Student: The target is the chemotaxis protein CheW from Lentibacillus.

Target sequence: MDEMIKVIVCQLDNQTYGVDVQHVLSIEEMTSLTPVPKASEFIKGILYLRGDMIPVIDLKERLEIRGQKNASTQRIVIVMLDDVQAGFIVDAATDVIDIETSTIEEAPELLGSIDKTFIQGVAKRENDILILLDLVKVLNFEETNEVKQLEEDLSEAQETN

Starting binder: NEKERQLRQLFRLYLFFFRAMLSSFYKKIDDDDDEEEIEEFLEELEEFIEFFREIYEEIMNNQ

Predicted structure:
């Protein structure tokens, strides 16, 4: 039995990407965000939405896609992944389509400048190729034992000061 | 109840930004003589903590 997933079609620069609707809570108009001091460049700030505090990421910057800075069609796609809310700025959110999971293929080695780790797979459509994003990987900044050890060391240094 | 929910959100938000900050710092550090980078990181961390402390105080005072 073939499984189907619903995917939101998003634009990042001149390329079409897909985001699994299952994780999407809403699509919001672009608005001003509360900046966070010393945040990474791809993290644009905090969106206060209906009583929630949601971190917002510029998806093009996170994926290191070069593109135009301002688009009047920009939207914030709000997602929930394992109790983590986050917003993703996209250049446009244009359609919702059904994709048969059996037609999803591994991303090819040469897929432009995008790091393959952010890609769940590629789905062929009649007129184009849809790149499916792995939102778990997009939200995972780094996992190393060295980072965890540094956190412990810095906590001890603050205490002695 | 609502205050408790907001505080859990604040903590998750703090961790979200803190992990990104650590990742950026780790890319800068390369050997044992990075005392200047560590000191700068600690200064940035103080600003970061103060930002989230102000949000914490807002939650505790407005409910």
């Amino acid at each position: 039995m073939d499984e189907m997933i619903k995917v939101i079609v998003c634009q990042l620069d001149n390329q079409t990407y897909g985001v699994d609707v299952q994780h999407v809570l809403s699509i919001e108009e672009m608005t001003s965000l509360t900046p966070v001091p010393k945040a990474s460049e791809f993290i644009k700030g905090i969106l206060y939405l209906r009583g929630d505090m949601i971190p917002v990421i510029d998806l093009k910057e996170r994926l290191e896609i070069r593109g135009q800075k301002n688009a009047s069609t920009q939207r914030i796609v709000i997602v929930m992944l394992d109790d983590v809310q986050a917003g993703f700025i996209v250049d446009a959110a244009t359609d919702v389509i059904d994709i048969e999971t059996s037609t999803i293929e591994e991303a090819p080695e040469l897929l432009g400048s995008i790091d393959k780790t952010f890609i769940q797979g590629v789905a062929k459509r009649e007129n184009d190729i849809l790149i499916l994003l792995d939102l778990v990987k997009v939200l995972n900044f780094e996992e190393t034992n060295e980072v965890k050890q540094l956190e412990e060391d810095l906590s001890e240094a603050q205490e002695t000061n | 109840n609502e205050k408790e929910r907001q505080l859990r959100q604040l903590f998750r938000l703090y961790l979200f930004f803190f992990r990104a900050m650590l990742s950026s710092f780790y890319k800068k550090i390369d050997d044992d003589d990075d005392e200047e980078e560590i000191e700068e990181f600690l200064e940035e961390l103080e600003e970061f903590i103060e930002f989230f402390r102000e949000i914490y105080e807002e939650i505790m005072n407005n409910q």

All structures and outcomes here come from computational prediction, with nothing measured in an experiment.

What does F to I at position 52 of the binder do?

Tutor: Predicted affinity is about the same. F52, in the binder's second helix, rests against the target's V36, while the smaller isoleucine has no lasting contact. That contact seems dispensable, and the starting design remains the template for the next variant.

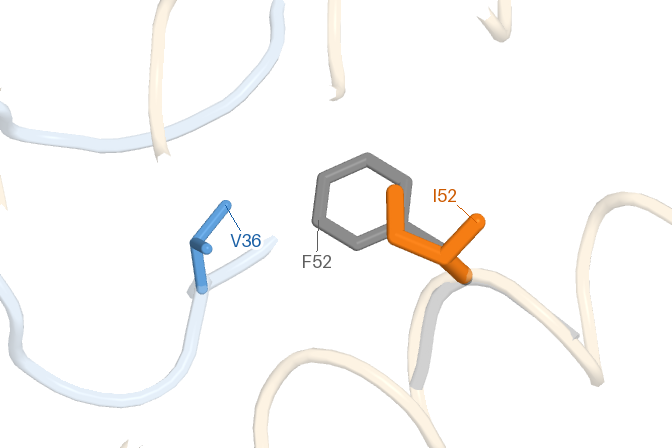
F to I at position 52 near the target's V36, with the old side chain gray, the new one orange and target residues blue. In every panel, a dashed line is a polar contact in that particular model; the text counts only contacts that most of the models share.

Student: What about F to Y at position 17 with I to D at position 55?

Tutor: The modelled interaction gets much weaker. F17, in the first helix, sits among the target's V36, A39, I43, G45, I46 and P55, while the binder's I55 only grazes the target's I46 and Y48. The variant has no reliable pose. A hydroxyl or a charge in nonpolar surroundings could be costly, but I can't separate the two.

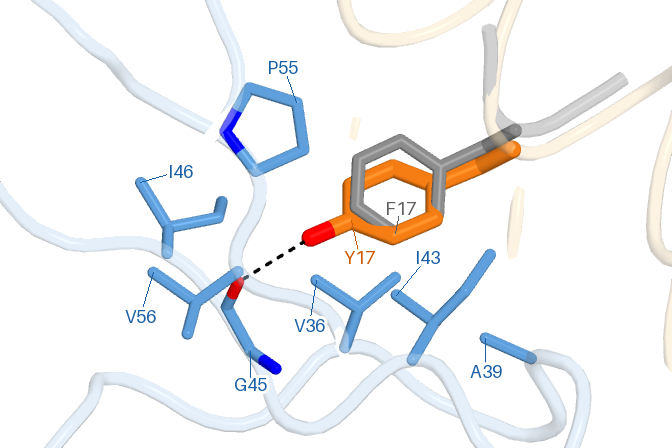
F to Y at position 17, with target residues including V36, I43, I46 and P55.

Student: And Q to L at position 6 with F to L at position 51?

Tutor: Computed binding holds level, so neither is kept. Position 6 barely reaches the target's M53 either way. F51 covers the target's V36, P37 and I46, whereas leucine reaches only V36, suggesting that this ring is not essential.

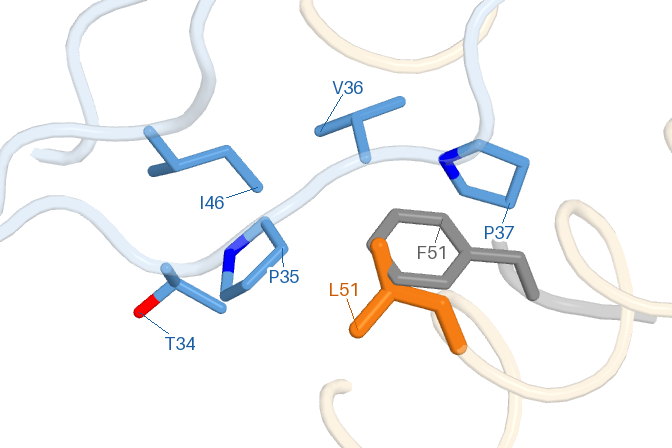
F to L at position 51, with the target's V36, P37 and I46.

Student: How about R to H at position 5 and F to M at position 18?

Tutor: The variant ranks about the same, and the template stays. R5 forms a salt bridge with the target's D52 and a hydrogen bond to its G51 backbone. Histidine only brushes D52, so those exposed polar links may add little. Position 18 has no steady target contact before or after.

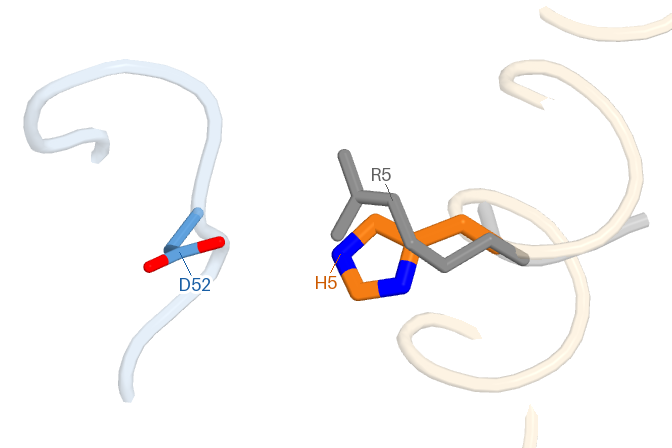
R to H at position 5 by the target's D52, with the old binder laid onto the new pose.

Student: What happens with F to Y at position 16 and F to D at position 25?

Tutor: The pair is predicted to destabilize the complex. F16 lies against the target's I43, P55, I57, L139 and F141, a hydrophobic patch that may not welcome a hydroxyl. F25 has no steady target contact. With no trustworthy pose for the variant, the cause is uncertain.

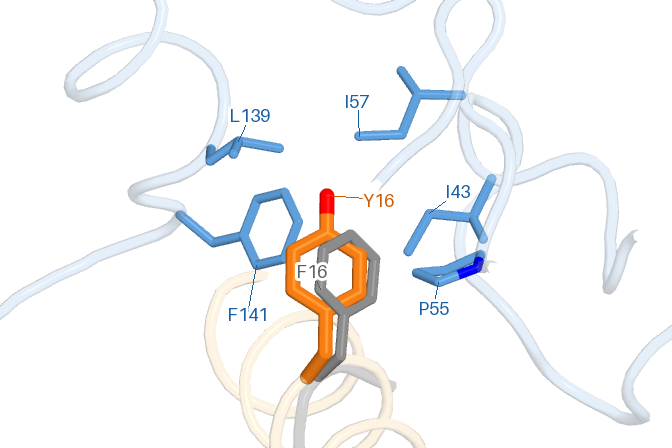
F to Y at position 16 near the target's I43, P55 and F141, with the variant laid onto the earlier design's pose.

Student: Suppose F to Y at position 16 comes with R to A at position 5?

Tutor: Predicted affinity is lower, again without a dependable pose. Alanine cannot make the arginine's salt bridge, but losing that was tolerated with histidine. Tyrosine is common to both weaker variants, which makes it the likelier culprit, though it is never tested alone.

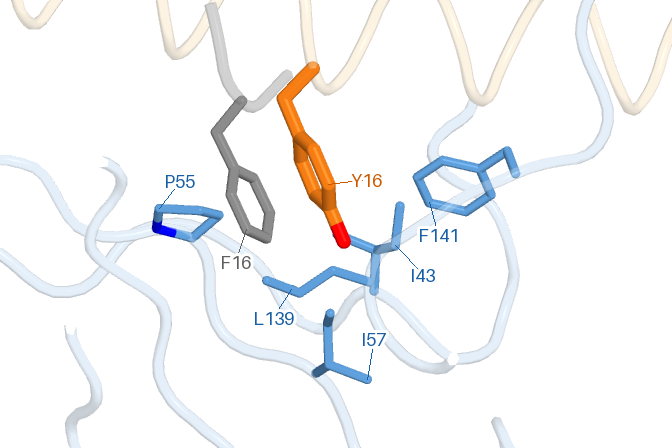
F to Y at position 16, with the target's I43, P55, I57, L139 and F141.

Student: What does L to V at position 13 do?

Tutor: The modelled interaction gets stronger, and this becomes the template. Valine touches the same target residues as leucine: I46, M53 and P55. Nearby, the binder's L10 gains the target's M53, F16 gains A86 and R19 gains F141, although F16 loses I43 and F17 loses A39. The shorter side chain may let the first helix settle more comfortably.

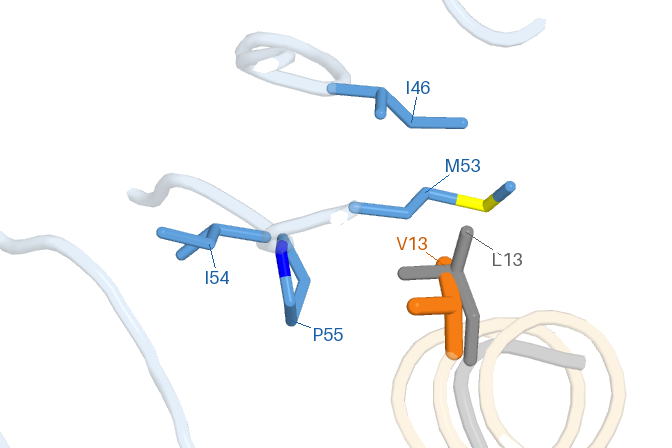
L to V at position 13, with the target's I46, M53 and P55.

Student: And Y to H at position 26 with E to R at position 44?

Tutor: Computed binding hardly moves, so neither carries forward. Y26 skims the target's E143, while histidine lies against its E146 and V147. Arginine retains the glutamate's contact with the target's K38 and adds a hydrogen bond to that backbone. The binder's A20 loses its bond to the target's S40, perhaps offsetting the gains.

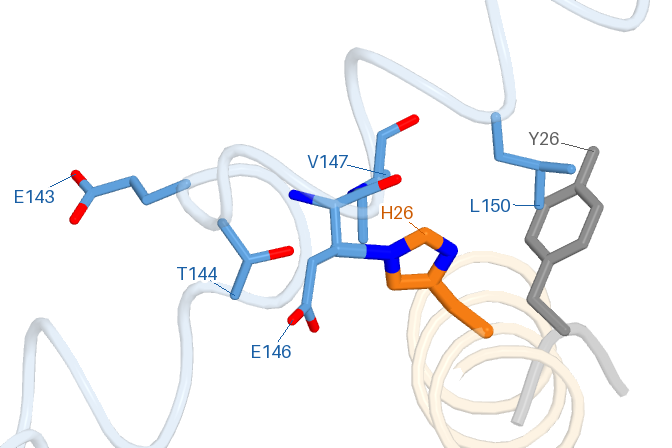
Y to H at position 26, with the target's E143, E146 and V147.

Student: What about V to I at position 13 with E to Y at position 47?

Tutor: That ranks worse. Isoleucine still meets the target's I46, M53 and P55, and tyrosine still meets its K38, but the binder's L10 loses M53. Extra bulk at 13 may be unwelcome, consistent with valine beating leucine. Removing a negative charge beside K38 could also contribute.

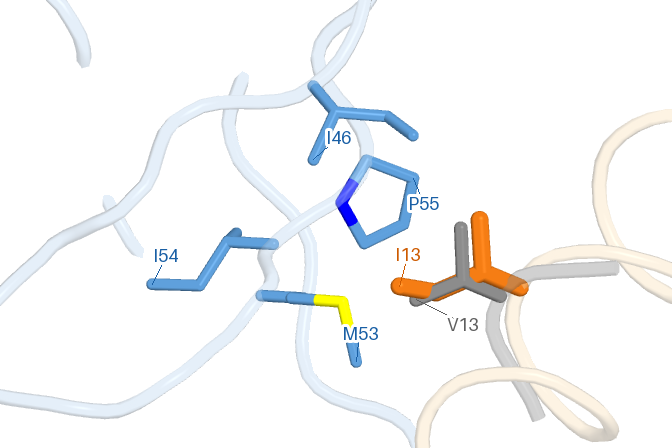
V to I at position 13, with the target's I46, M53 and P55.

Student: How do F to A at position 11 and S to D at position 24 fare?

Tutor: Together they are predicted to stabilize the complex, and both enter the template. Position 11 has no steady target contact either way. Aspartate hydrogen-bonds to the target's S40, as serine does, and its charge may make it a better acceptor. The binder's E47 gains a salt bridge with the target's K38, and F16 and F17 recover I43 and A39, while some other contacts fade. Neither substitution can take sole credit.

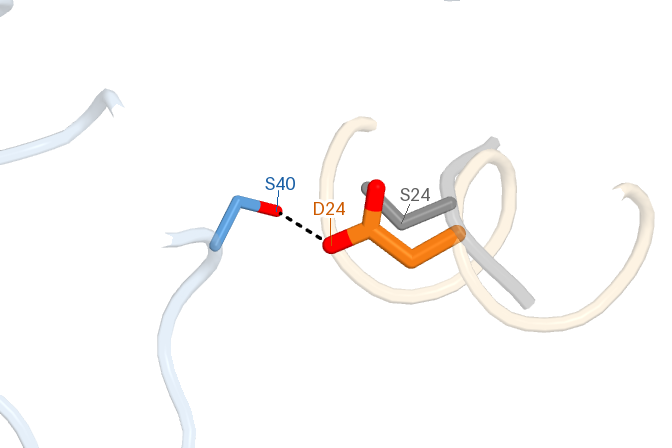
S to D at position 24, with the target's S40.

Student: What does F to L at position 16 do?

Tutor: Predicted affinity is essentially unchanged, and the template keeps F16. Leucine holds on to the target's P55 and F141 but gives up I43, I57, V84, A86 and L139. Set beside the tyrosine variants, this suggests that staying nonpolar matters more than filling the whole patch.

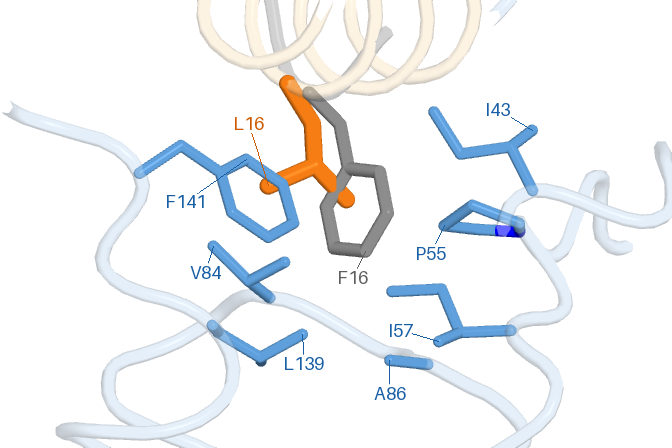
F to L at position 16, with target residues including P55, I57, L139 and F141.

Student: And M to R at position 21 with E to D at position 44?

Tutor: Computed binding goes up, making this the new template. M21 only grazes the target's K38 and S40, whereas R21 hydrogen-bonds to S40 through its own backbone. D44 lies against K38 as the glutamate does, and the binder's E47 loses its salt bridge there. Since the new bond doesn't use the arginine side chain, the contacts don't fully explain the gain or assign it to either substitution.

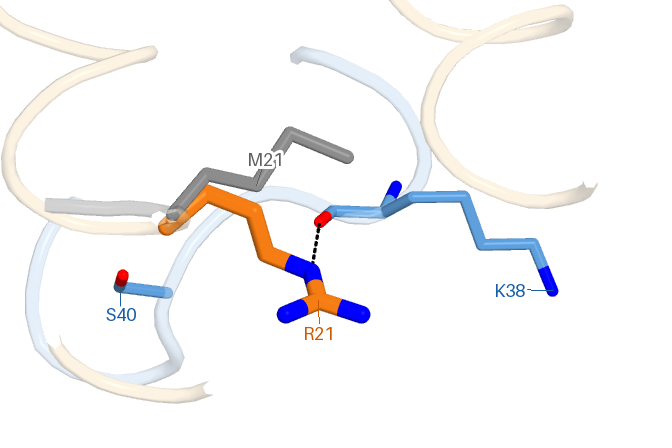
M to R at position 21, with the target's K38 and S40.

Student: What about Y to E at position 56?

Tutor: It ranks about level and is not kept. Neither side chain at this spot in the second helix has a lasting target contact, so the new charge has no evident partner.

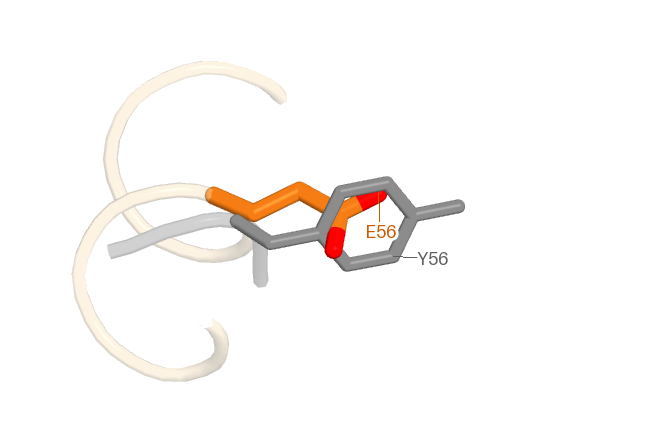
Y to E at position 56, with no target residue close enough to draw.

Student: And Y to R at position 26 together with Y to E at position 56?

Tutor: The modelled interaction is about as strong as the template's. Y26 has no steady contact in this template, and arginine just brushes the target's L150. Position 56 stays out of contact, and the binder's F51 loses the target's I46 without apparent cost.

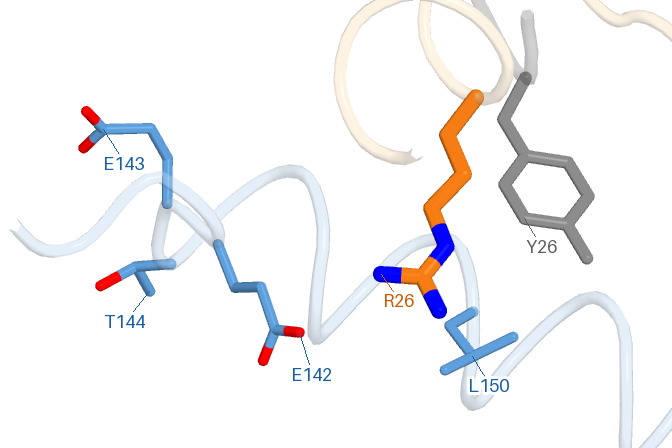
Y to R at position 26, with the target's E142, E143 and L150.

Student: What if Y to R at position 26 is paired with Q to K at position 6?

Tutor: Again, predicted affinity is similar, and the template stands. Position 6 makes no lasting contact with either residue. R26 now forms a salt bridge with the target's E146, but at the edge of the interface, competition from water may leave little net benefit.

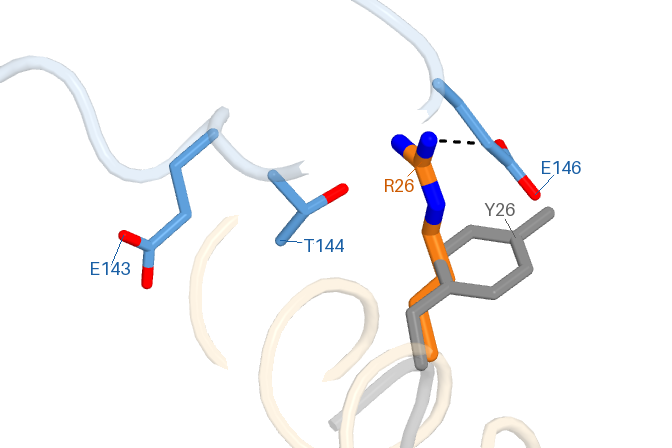
Y to R at position 26, with the target's E143, T144 and E146.

Student: How about Q to V at position 9 and A to K at position 20?

Tutor: Computed binding goes down sharply. Q9 hydrogen-bonds to the target's D52 and M53 backbone, while valine only leans on M53. A20 fits against the target's I43 and F141, with its backbone bonded to S40. Lysine touches these and F42, but the backbone bonds from binder positions 20 and 21 to S40 both vanish. Crowding, the lost glutamine bonds or both could be responsible.

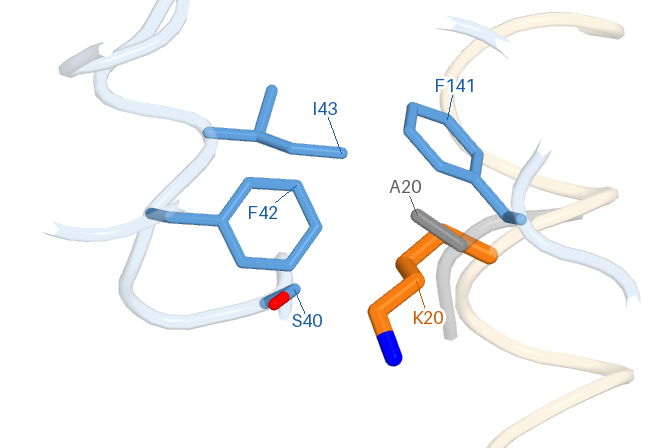
A to K at position 20, with the target's S40, F42, I43 and F141.

Student: And A to Q at position 20 with F to W at position 52?

Tutor: This pair ranks far worse. Glutamine meets the target's F42, I43 and N140, and the same backbone bonds to S40 disappear. Tryptophan keeps the phenylalanine's contact with the target's V36 and adds I46. It may share the blame, but the repeated pattern suggests that a long side chain at 20 pushes the helix off the S40 loop.

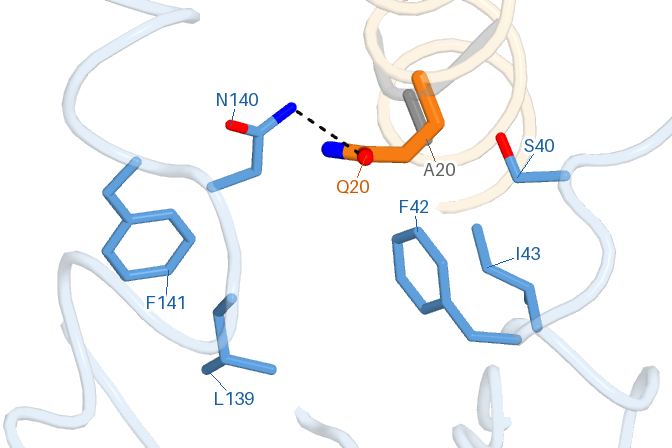
A to Q at position 20, with target residues including S40, F42, I43 and N140.

Student: What does Y to R at position 26 do alone?

Tutor: Computed binding stays about where it is, so tyrosine, which has no steady contact, remains. Arginine only skims the target's E143. Its partner differs from variant to variant, which suggests a mobile side chain with no settled role.

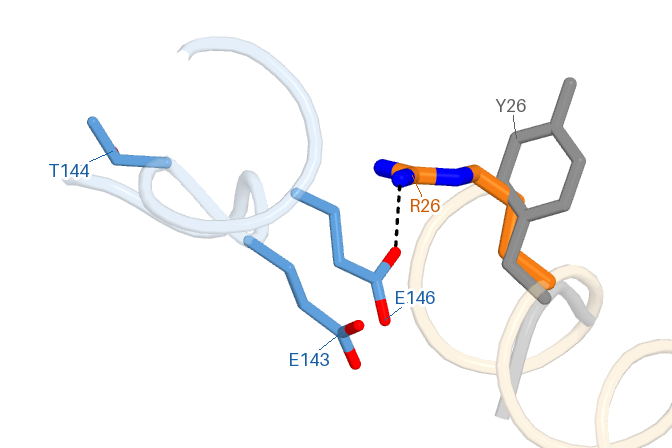
Y to R at position 26, with the target's E143, T144 and E146.

Student: And F to L at position 17?

Tutor: The variant ranks about the same and is not adopted. Leucine keeps the target's V36, I43 and P55 while losing A39, G45 and I46. A smaller nonpolar residue apparently suffices here.

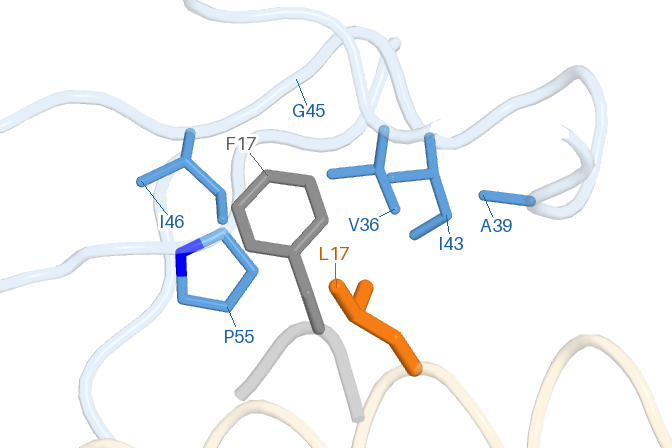
F to L at position 17, with target residues including V36, I43, I46 and P55.

Student: Which design is best overall?

Tutor: The template carrying F to A at position 11, L to V at position 13, M to R at position 21, S to D at position 24 and E to D at position 44. It ranks far better than the start, with a confidently predicted interface.

Its sequence: NEKERQLRQLARVYLFFFRARLSDFYKKIDDDDDEEEIEEFLEDLEEFIEFFREIYEEIMNNQ

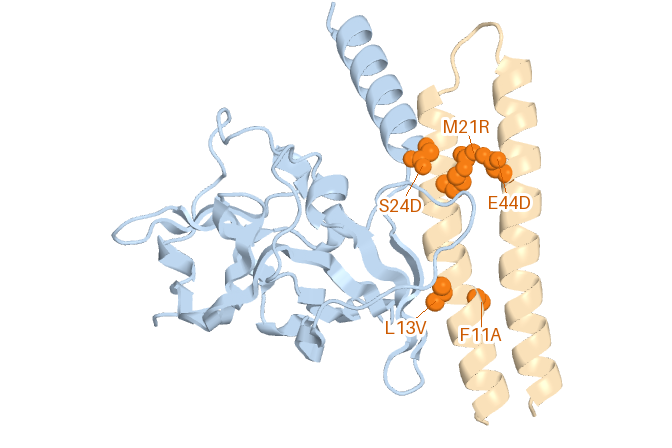
The whole final complex, with the target pale blue, the binder pale orange and side chains that differ from the start as orange spheres.

Student: So what does this target want from a binder?

Tutor: The predictions favor a first helix that lays nonpolar side chains on the patch around the target's I43, I46, M53, P55 and F141. Valine is preferred at binder position 13, the only gain traced to a single substitution. Positions 16 and 17 each accept phenylalanine or leucine.

Around that core, they favor a small alanine at 20 beside the target's S40, and retaining Q9 with its bonds to D52 and M53. R21, D24 and D44 suit the target's loop from K38 to S40, though each arrives with another substitution. The second helix covers the target's V36 with F48, F51 and F52, and tolerates a smaller hydrophobic residue at 51 or 52.

They argue against tyrosine at 16 or 17 and long side chains at 20, with the caution that all are seen only in pairs. Extra charges at 6, 26 or 56 bring no predicted benefit.